# Designing a minibinder against Facklamia purine nucleoside phosphorylase

This site on purine nucleoside phosphorylase from Facklamia is chemically mixed. Basic and acidic side chains lie among valines and aromatic rings, spread mostly over loops and short stretches of helix. A binder has to cover the nonpolar surface while giving partners to the polar groups it takes away from water.

Target sequence: MKLENFEEKGLKVFLAGASFNFRQAKLQEEAFCQQINLALKSGGFPEGTLYSGKQVHGDRIEYCGGQNGQEEAFGRSFMDTDGLITDKSEVILMTKFADCTPILLYDPVKKAQCLVHSGWRGSAKEIGRKAVQSMQAHFNSQLKDLMAMVGPSIGQVDYQVDEVVYQAFEKRSDRMSYFKPDPHEAGKYYLDMTQANVCLLLDAGLKESQIYADTRSTFSSSQLHSARREGTNYQLNAIFSMIQA

Starting binder, 64 residues: MKKVEVDPNDYELTPEDLKEMVIMYLRSRGAKDPIKVEEKDGKLIFFYDGDEDITEEMIHDYVL

Co-folded model of the target and the binder:
Amino acid sequence: MKLENFEEKGLKVFLAGASFNFRQAKLQEEAFCQQINLALKSGGFPEGTLYSGKQVHGDRIEYCGGQNGQEEAFGRSFMDTDGLITDKSEVILMTKFADCTPILLYDPVKKAQCLVHSGWRGSAKEIGRKAVQSMQAHFNSQLKDLMAMVGPSIGQVDYQVDEVVYQAFEKRSDRMSYFKPDPHEAGKYYLDMTQANVCLLLDAGLKESQIYADTRSTFSSSQLHSARREGTNYQLNAIFSMIQA
Amino acid sequence: MKKVEVDPNDYELTPEDLKEMVIMYLRSRGAKDPIKVEEKDGKLIFFYDGDEDITEEMIHDYVL
């Protein structure tokens, strides 16, 4: 599976990295809209209705029909929403991230997509599994038809977390596949969020051949923003995705 | 009584959601209720009874 396969199958995808900034809380409204417009132009997106969630590290996924949600200068939004799902070719989905894992699902048979934001909280709440279930519930998607993109996220070697985060995954039998105890600091672990979400999608019934994992670390990639690297003045990347008519 | 200060403008959350996440984190680290929150000069100050000195960096890493 390669990223180019999504466009070949009818989904336009663009990752807007360090050349952009989508940190809405730190931008004037006009500046934020300009960043979106520049990213959409750079990605070659036709005109459409943009949806974004007010991301809260939860597991809520909202259907984007083109006319629902709260009106914004840039498009439309939902409060308290970390996932967006649609079967409309006139809809553009947007998720913002810096270290947290973006997950994109596409069904080229049903012409439907789901784009979610999954930090450690969303990963522990299994938002990726909920995205698969939402695709099935809304569109009757078949597991075998789904294509998934996972990441990029902060890389494991760059992401030390504490016991609170580790215990949030205590019910996952596979958690030692993506947590590594710090040998020098008790109660500290290195978390591979990309791998945690890949493992979740496999457990939900996808095959490895259906998953594209972008294994770059946001922390160590100069082309990507990282909240942990940039500190309190961090900036945000975004992924935009649109079903081609 | 220990305290930690956060600037809501450093996060992509409403002040209410940020308060909730920080309180949850403090409790998970052993802080005893009640946890008092005050606003001063646009920043949130959390006062808590606990054994650990919680820093804004720890909160930043937990929230983001």

The structures and outcomes here came from computation, so every effect on binding is an informed guess rather than a measurement.

The starting binder used three regions. A loop carrying N9, D10 and E12 lay against the target's R23 to K26. The first helix reached the target's R121, D162 and V164, while the second helix and tail met its W120, A227, R228, T232 and Y234. Each trial edited the best design so far and was compared with it.

## Trial 1: D10N, E12K, R29K and V63L

These four edits were predicted to destabilize the complex and were dropped. The binder's D10 had formed a salt bridge with the target's K26, and E12 with the target's R23 and K96. In the first helix, R29 had paired with the target's D162, while V63 made little contact. The variant had no reliable pose. Removing one negative charge and reversing another beside basic residues was a plausible cause, though no edit was tested alone.

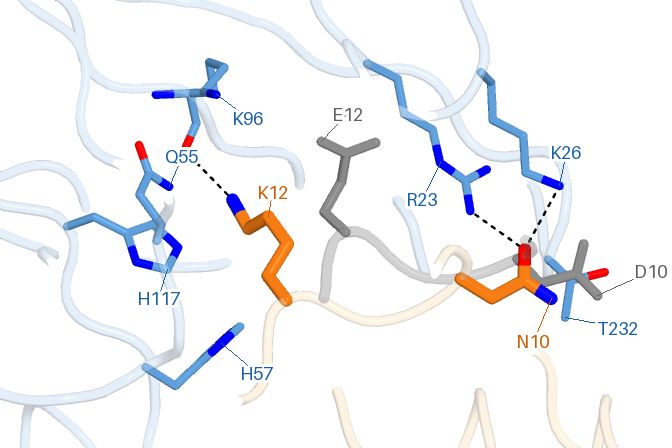
E12K and D10N near the target's R23, K26 and K96, with old side chains gray, new ones orange and target residues blue. These views use one predicted model apiece and draw its polar contacts as dashes; the discussion ignores those that don't recur across predictions.

## Trial 2: D61Y, Y62F, V63I and L64I

With this C-terminal set, the modelled interaction got stronger, and all four edits were carried forward. Binder position 61 traded a salt bridge with the target's R228 for hydrogen bonds and packing against it, which suits tyrosine's polar tip and flat ring. The ring at 62 moved from the target's W120 to D162 and V164, and I63 only grazed W120. Position 64 stayed on the target's A227, left Y234 and gained a backbone hydrogen bond to Y159. The credit could not be divided among the edits.

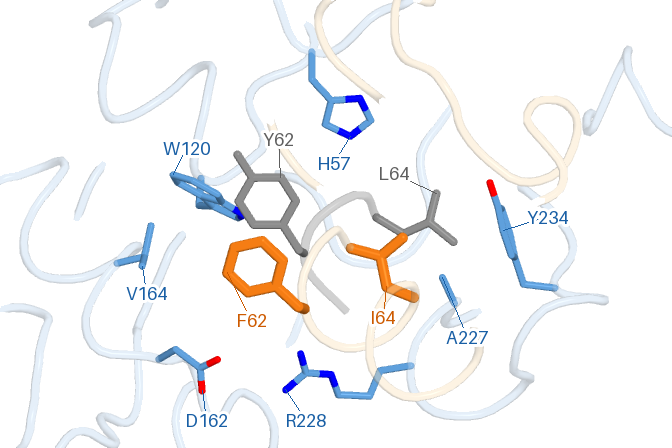
L64I and Y62F with the target's W120, D162, V164, A227 and Y234.

## Trial 3: E12S, Y61E and I64E

Predicted binding was weaker, and the set was discarded. At this stage the binder's E12 made a backbone hydrogen bond to the target's H57, while Y61 and I64 rested on the target's R228 and A227. Two glutamates in place of that ring and branched chain may have been costly to bury, but the variant's pose was too uncertain to show this.

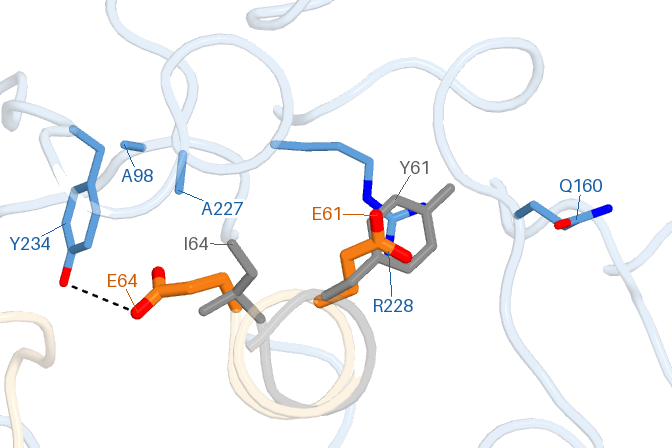
I64E and Y61E near the target's A227, R228 and Y234.

## Trial 4: I63V

Shortening this second-helix side chain was predicted to be tolerated, with no clear gain, so isoleucine stayed. The binder's I63 had only brushed the target's W120. V63 made a backbone hydrogen bond to it, and the binder's D10 gained one to the target's Y234. The extra carbon of isoleucine apparently mattered little.

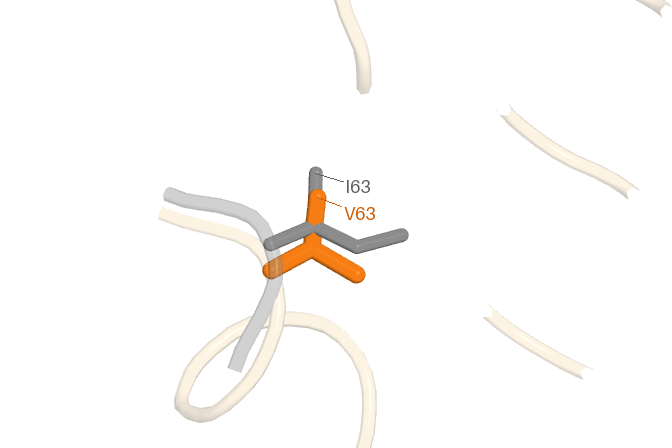
I63V, with no target residue close enough to be drawn.

## Trial 5: R29D, F62S and I63R

The combination gave a predicted loss and was not kept. R29D removed a binder charge lying near the target's like-charged K188, but the aspartate found no steady partner. S62 gave up phenylalanine's packing on the target's D162 and V164. The binder's R63 took over that surface and formed a salt bridge with D162, yet binder contacts with the target's R121, W120 and R228 were lost elsewhere. The new ion pair apparently did not make up for the missing ring and the other losses.

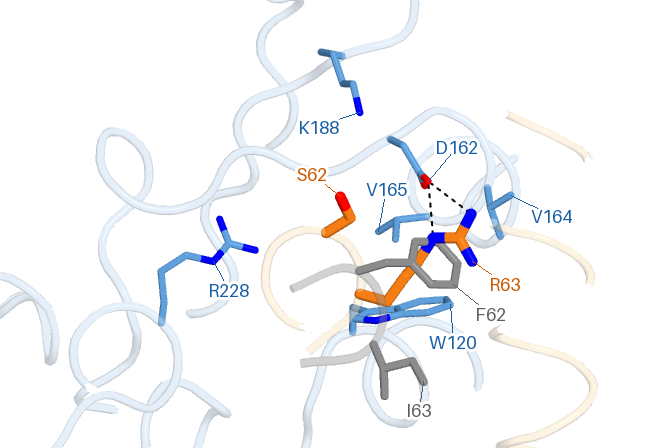
I63R and F62S with the target's W120, D162, V164 and R228.

## Trial 6: M24E

This edit in the first helix was predicted to stabilize the complex and was adopted. The binder's M24 had packed on the target's V164, whereas E24 formed a salt bridge with the target's R121. The pose shifted too: the binder's E12 left the target's H57 and paired with R23, and N9 gained a backbone hydrogen bond to the target's K26, although D10 lost its salt bridge there. The benefit probably reflected both the new charge pair and the reseated loop.

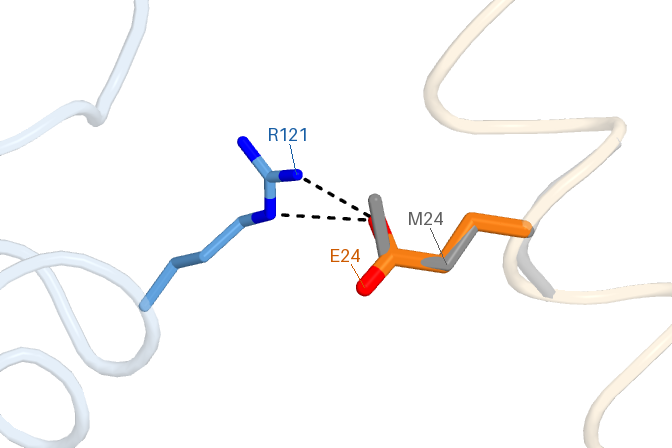
M24E beside the target's R121, with the old binder laid onto the new pose.

## Trial 7: E12P

Proline brought a large predicted loss, and glutamate was retained. The binder's E12 had packed on the target's R23, A25 and L236, formed a salt bridge with R23, and hydrogen-bonded to the backbone of Q24 and A25. Proline has no carboxylate for these polar contacts and also restricts the loop. The pose shifted, placing P12 against the target's H57. New salt bridges from the binder's D7 and D10 did not rescue it, suggesting that E12 supplied a specific fit as well as charge.

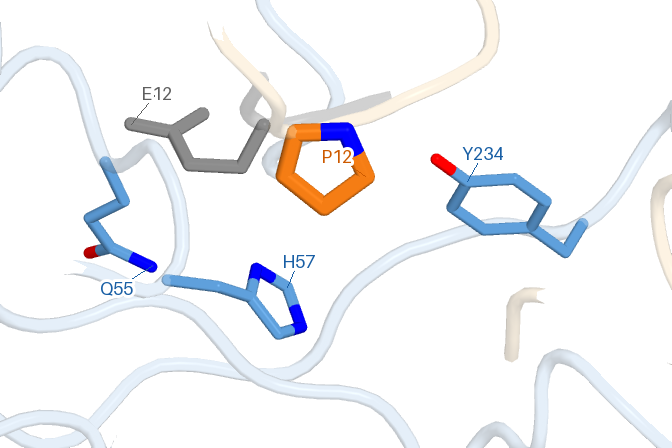
E12P near the target's Q55, H57 and Y234, with the old binder laid onto the new pose.

## Trial 8: D10T, F62W and I64N

The modelled interaction got much weaker, and none of the three was kept. The binder's D10 had lain on the target's T232, F62 on W120 and V164, and I64 on A227. No dependable pose emerged for the variant. Tryptophan may have been too bulky, or asparagine too polar for its surroundings, but neither idea was tested separately.

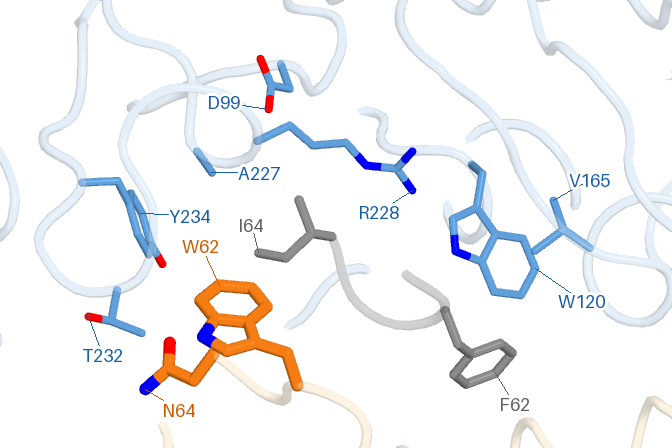
I64N and F62W near the target's W120, V165, A227 and Y234, with the variant laid onto the earlier design's pose.

## Trial 9: N9E, E12G, T55A and M58F

This set was predicted to be severely damaging and was set aside. The binder's N9 had made backbone hydrogen bonds to the target's R23 and K26, while T55 and M58 had no steady target contact. The variant could not be placed with confidence. Glycine removed the whole side chain at 12, making it a likely suspect given the proline result, though the other edits may have contributed.

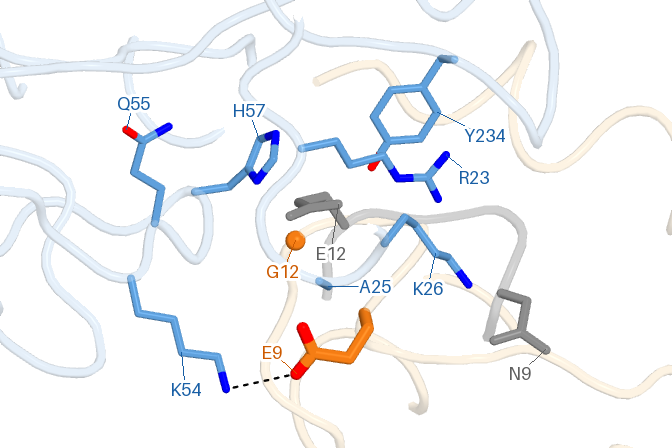
E12G and N9E near the target's R23, A25, K26 and Y234.

## Trial 10: F62Y

Restoring the original tyrosine was predicted to be advantageous, and it was carried forward. The binder's Y62 kept phenylalanine's backbone hydrogen bond to the target's W120 and its packing on W120 and V164, and also reached the target's R121. The hydroxyl made no evident hydrogen bond to the target, so the benefit may have come from fuller packing. F62 had evidently been dispensable among the edits adopted in trial 2.

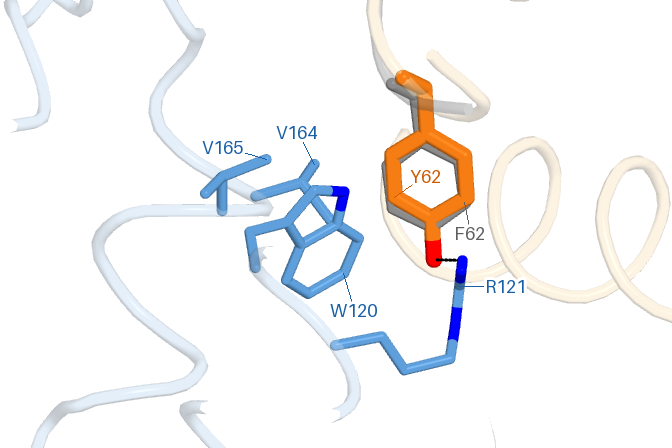
F62Y among the target's W120, R121, V164 and V165.

## Trial 11: N9E, D17A and M21I

Together these gave a predicted gain, and all three were kept. The binder's E9 preserved the backbone hydrogen bonds to the target's R23 and K26 and added a salt bridge with K26. In the first helix, D17 had sat near the target's like-charged D80, and alanine removed that charge and packed on the target's V56. I21 stayed on the target's R121 but lost methionine's contact with H57. Better charge matching was a reasonable explanation, without proof for any one edit. N9E had also appeared in trial 9, which showed how little a group's outcome can say about one member.

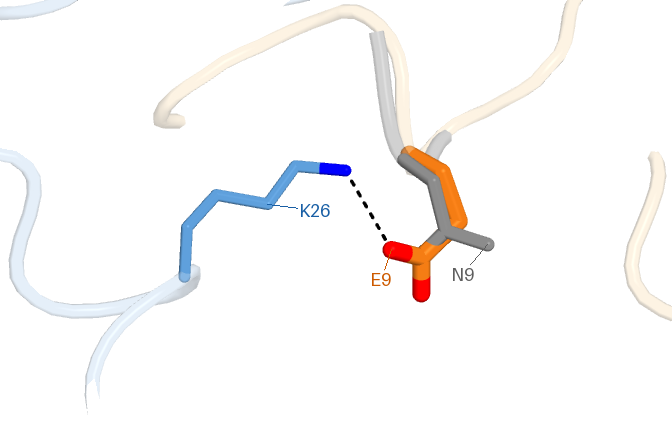
N9E beside the target's K26.

## Trial 12: D10W, T14L and I64V

Predicted binding was far weaker, so the edits were dropped. In the binder's loop, W10 stayed on the target's T232 and L14 packed on the target's M79, which threonine had hardly reached. The shorter V64 still touched the target's A227 but no longer packed on R228 or Y234. The binder's R29 also lost the target's E163 and V164, and Y62 lost V165. Larger loop side chains apparently could not offset these losses, and may have helped cause them.

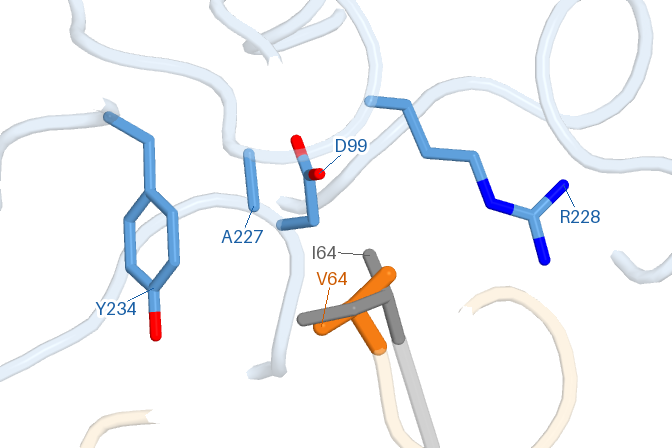
I64V near the target's A227, R228 and Y234.

## Trial 13: E9D, E24A and R29E

These edits were predicted to destabilize the complex greatly and were rejected. The binder's shorter D9 lost the salt bridge to the target's K26, and A24 lost the one to R121. R29 had by now paired with the target's D162 and E163, whereas E29 put a negative charge beside D162. The binder's Y25 also lost its hold on the target's D162 and V164. Each edit broke a charge pair, so the damage may have been shared.

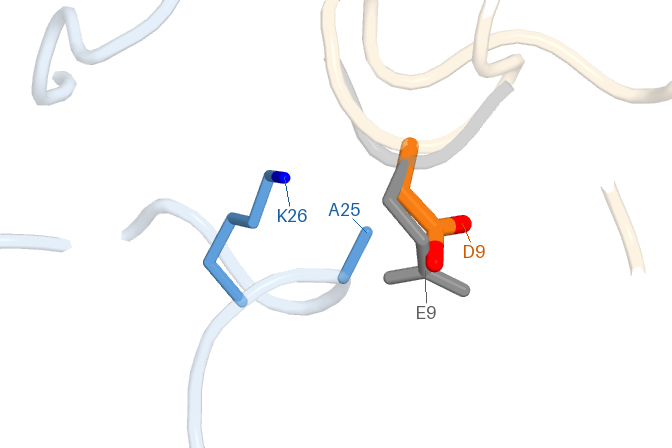
E9D near the target's A25 and K26, with the old binder laid onto the new pose.

## Trial 14: H60Y

The modelled interaction got stronger, and tyrosine was adopted. In the second helix, the binder's H60 was by then making only glancing contact with the target's T232. Y60 packed against it, probably because the longer aromatic side chain spanned the gap.

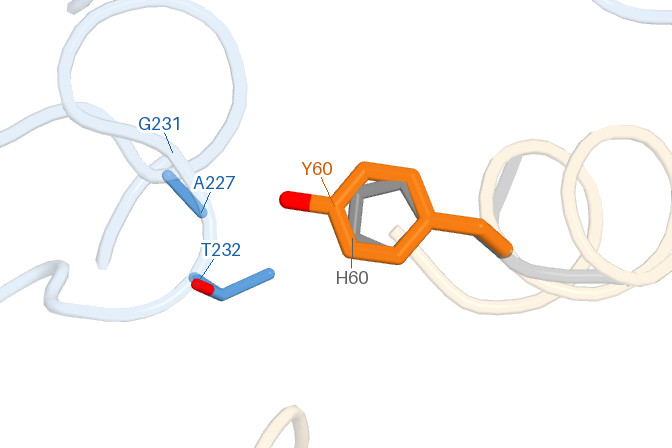
H60Y beside the target's A227, G231 and T232.

## Trial 15: E12F, I21S, Y25A and R29F

A steep predicted loss followed, and the set was discarded. The edits removed the binder's carboxylate at 12, its isoleucine against the target's R121, and the polar groups of Y25 and R29 that engaged the target's D162. The variant had no trustworthy pose, plausibly because the loop and first helix were disrupted together.

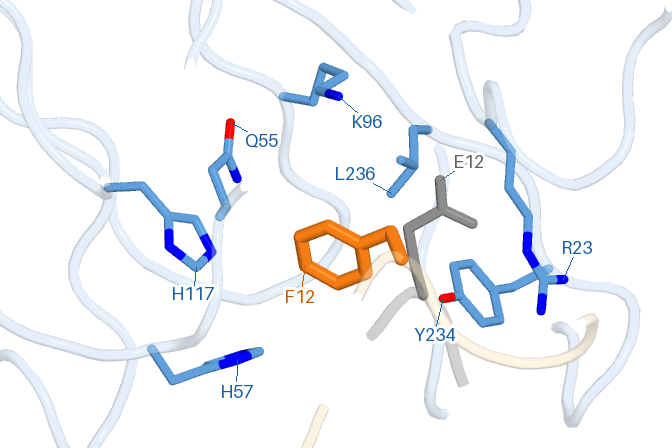
E12F near the target's R23, K96, Y234 and L236.

## The resulting design

The best design overall came from trial 14. It differed from the start by N9E, D17A, M21I, M24E, H60Y, D61Y, V63I and L64I. Its predicted binding was far stronger, and its interface was modelled with confidence.

Final sequence: MKKVEVDPEDYELTPEALKEIVIEYLRSRGAKDPIKVEEKDGKLIFFYDGDEDITEEMIYYYII

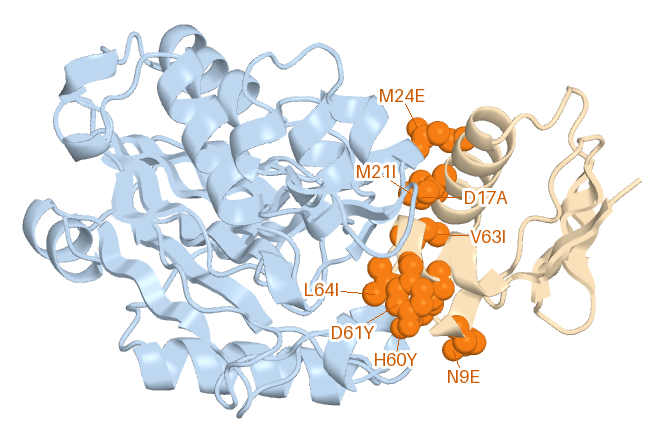
The whole final complex, with the target pale blue, the binder pale orange and side chains that differ from the start as orange spheres.

## What this target wants from a binder

The predictions favored charges matched to each patch. Glutamates at binder positions 9, 12 and 24 met the target's K26, R23 and R121, respectively, while the binder's R29 met the target's D162 and E163. Single edits supported positions 12 and 24, whereas the evidence for 9 and 29 came from groups.

They also favored tyrosine at binder positions 60 and 62, against the target's T232 and its W120, V164 and V165 patch. With less direct support, the binder's Y25 suited the target's D162 and V164, Y61 suited R228, and I64 suited A227, R228 and Y234. Nonpolar residues at binder positions 17 and 21 covered the target's V56 and R121, and position 63 accepted valine or isoleucine.

Above all, the predictions argued against replacing the binder's E12, since every variant that did so fared worse. They also discouraged, through grouped edits only, an acid at binder position 29, serine or tryptophan at 62, and a shorter or polar side chain at 64.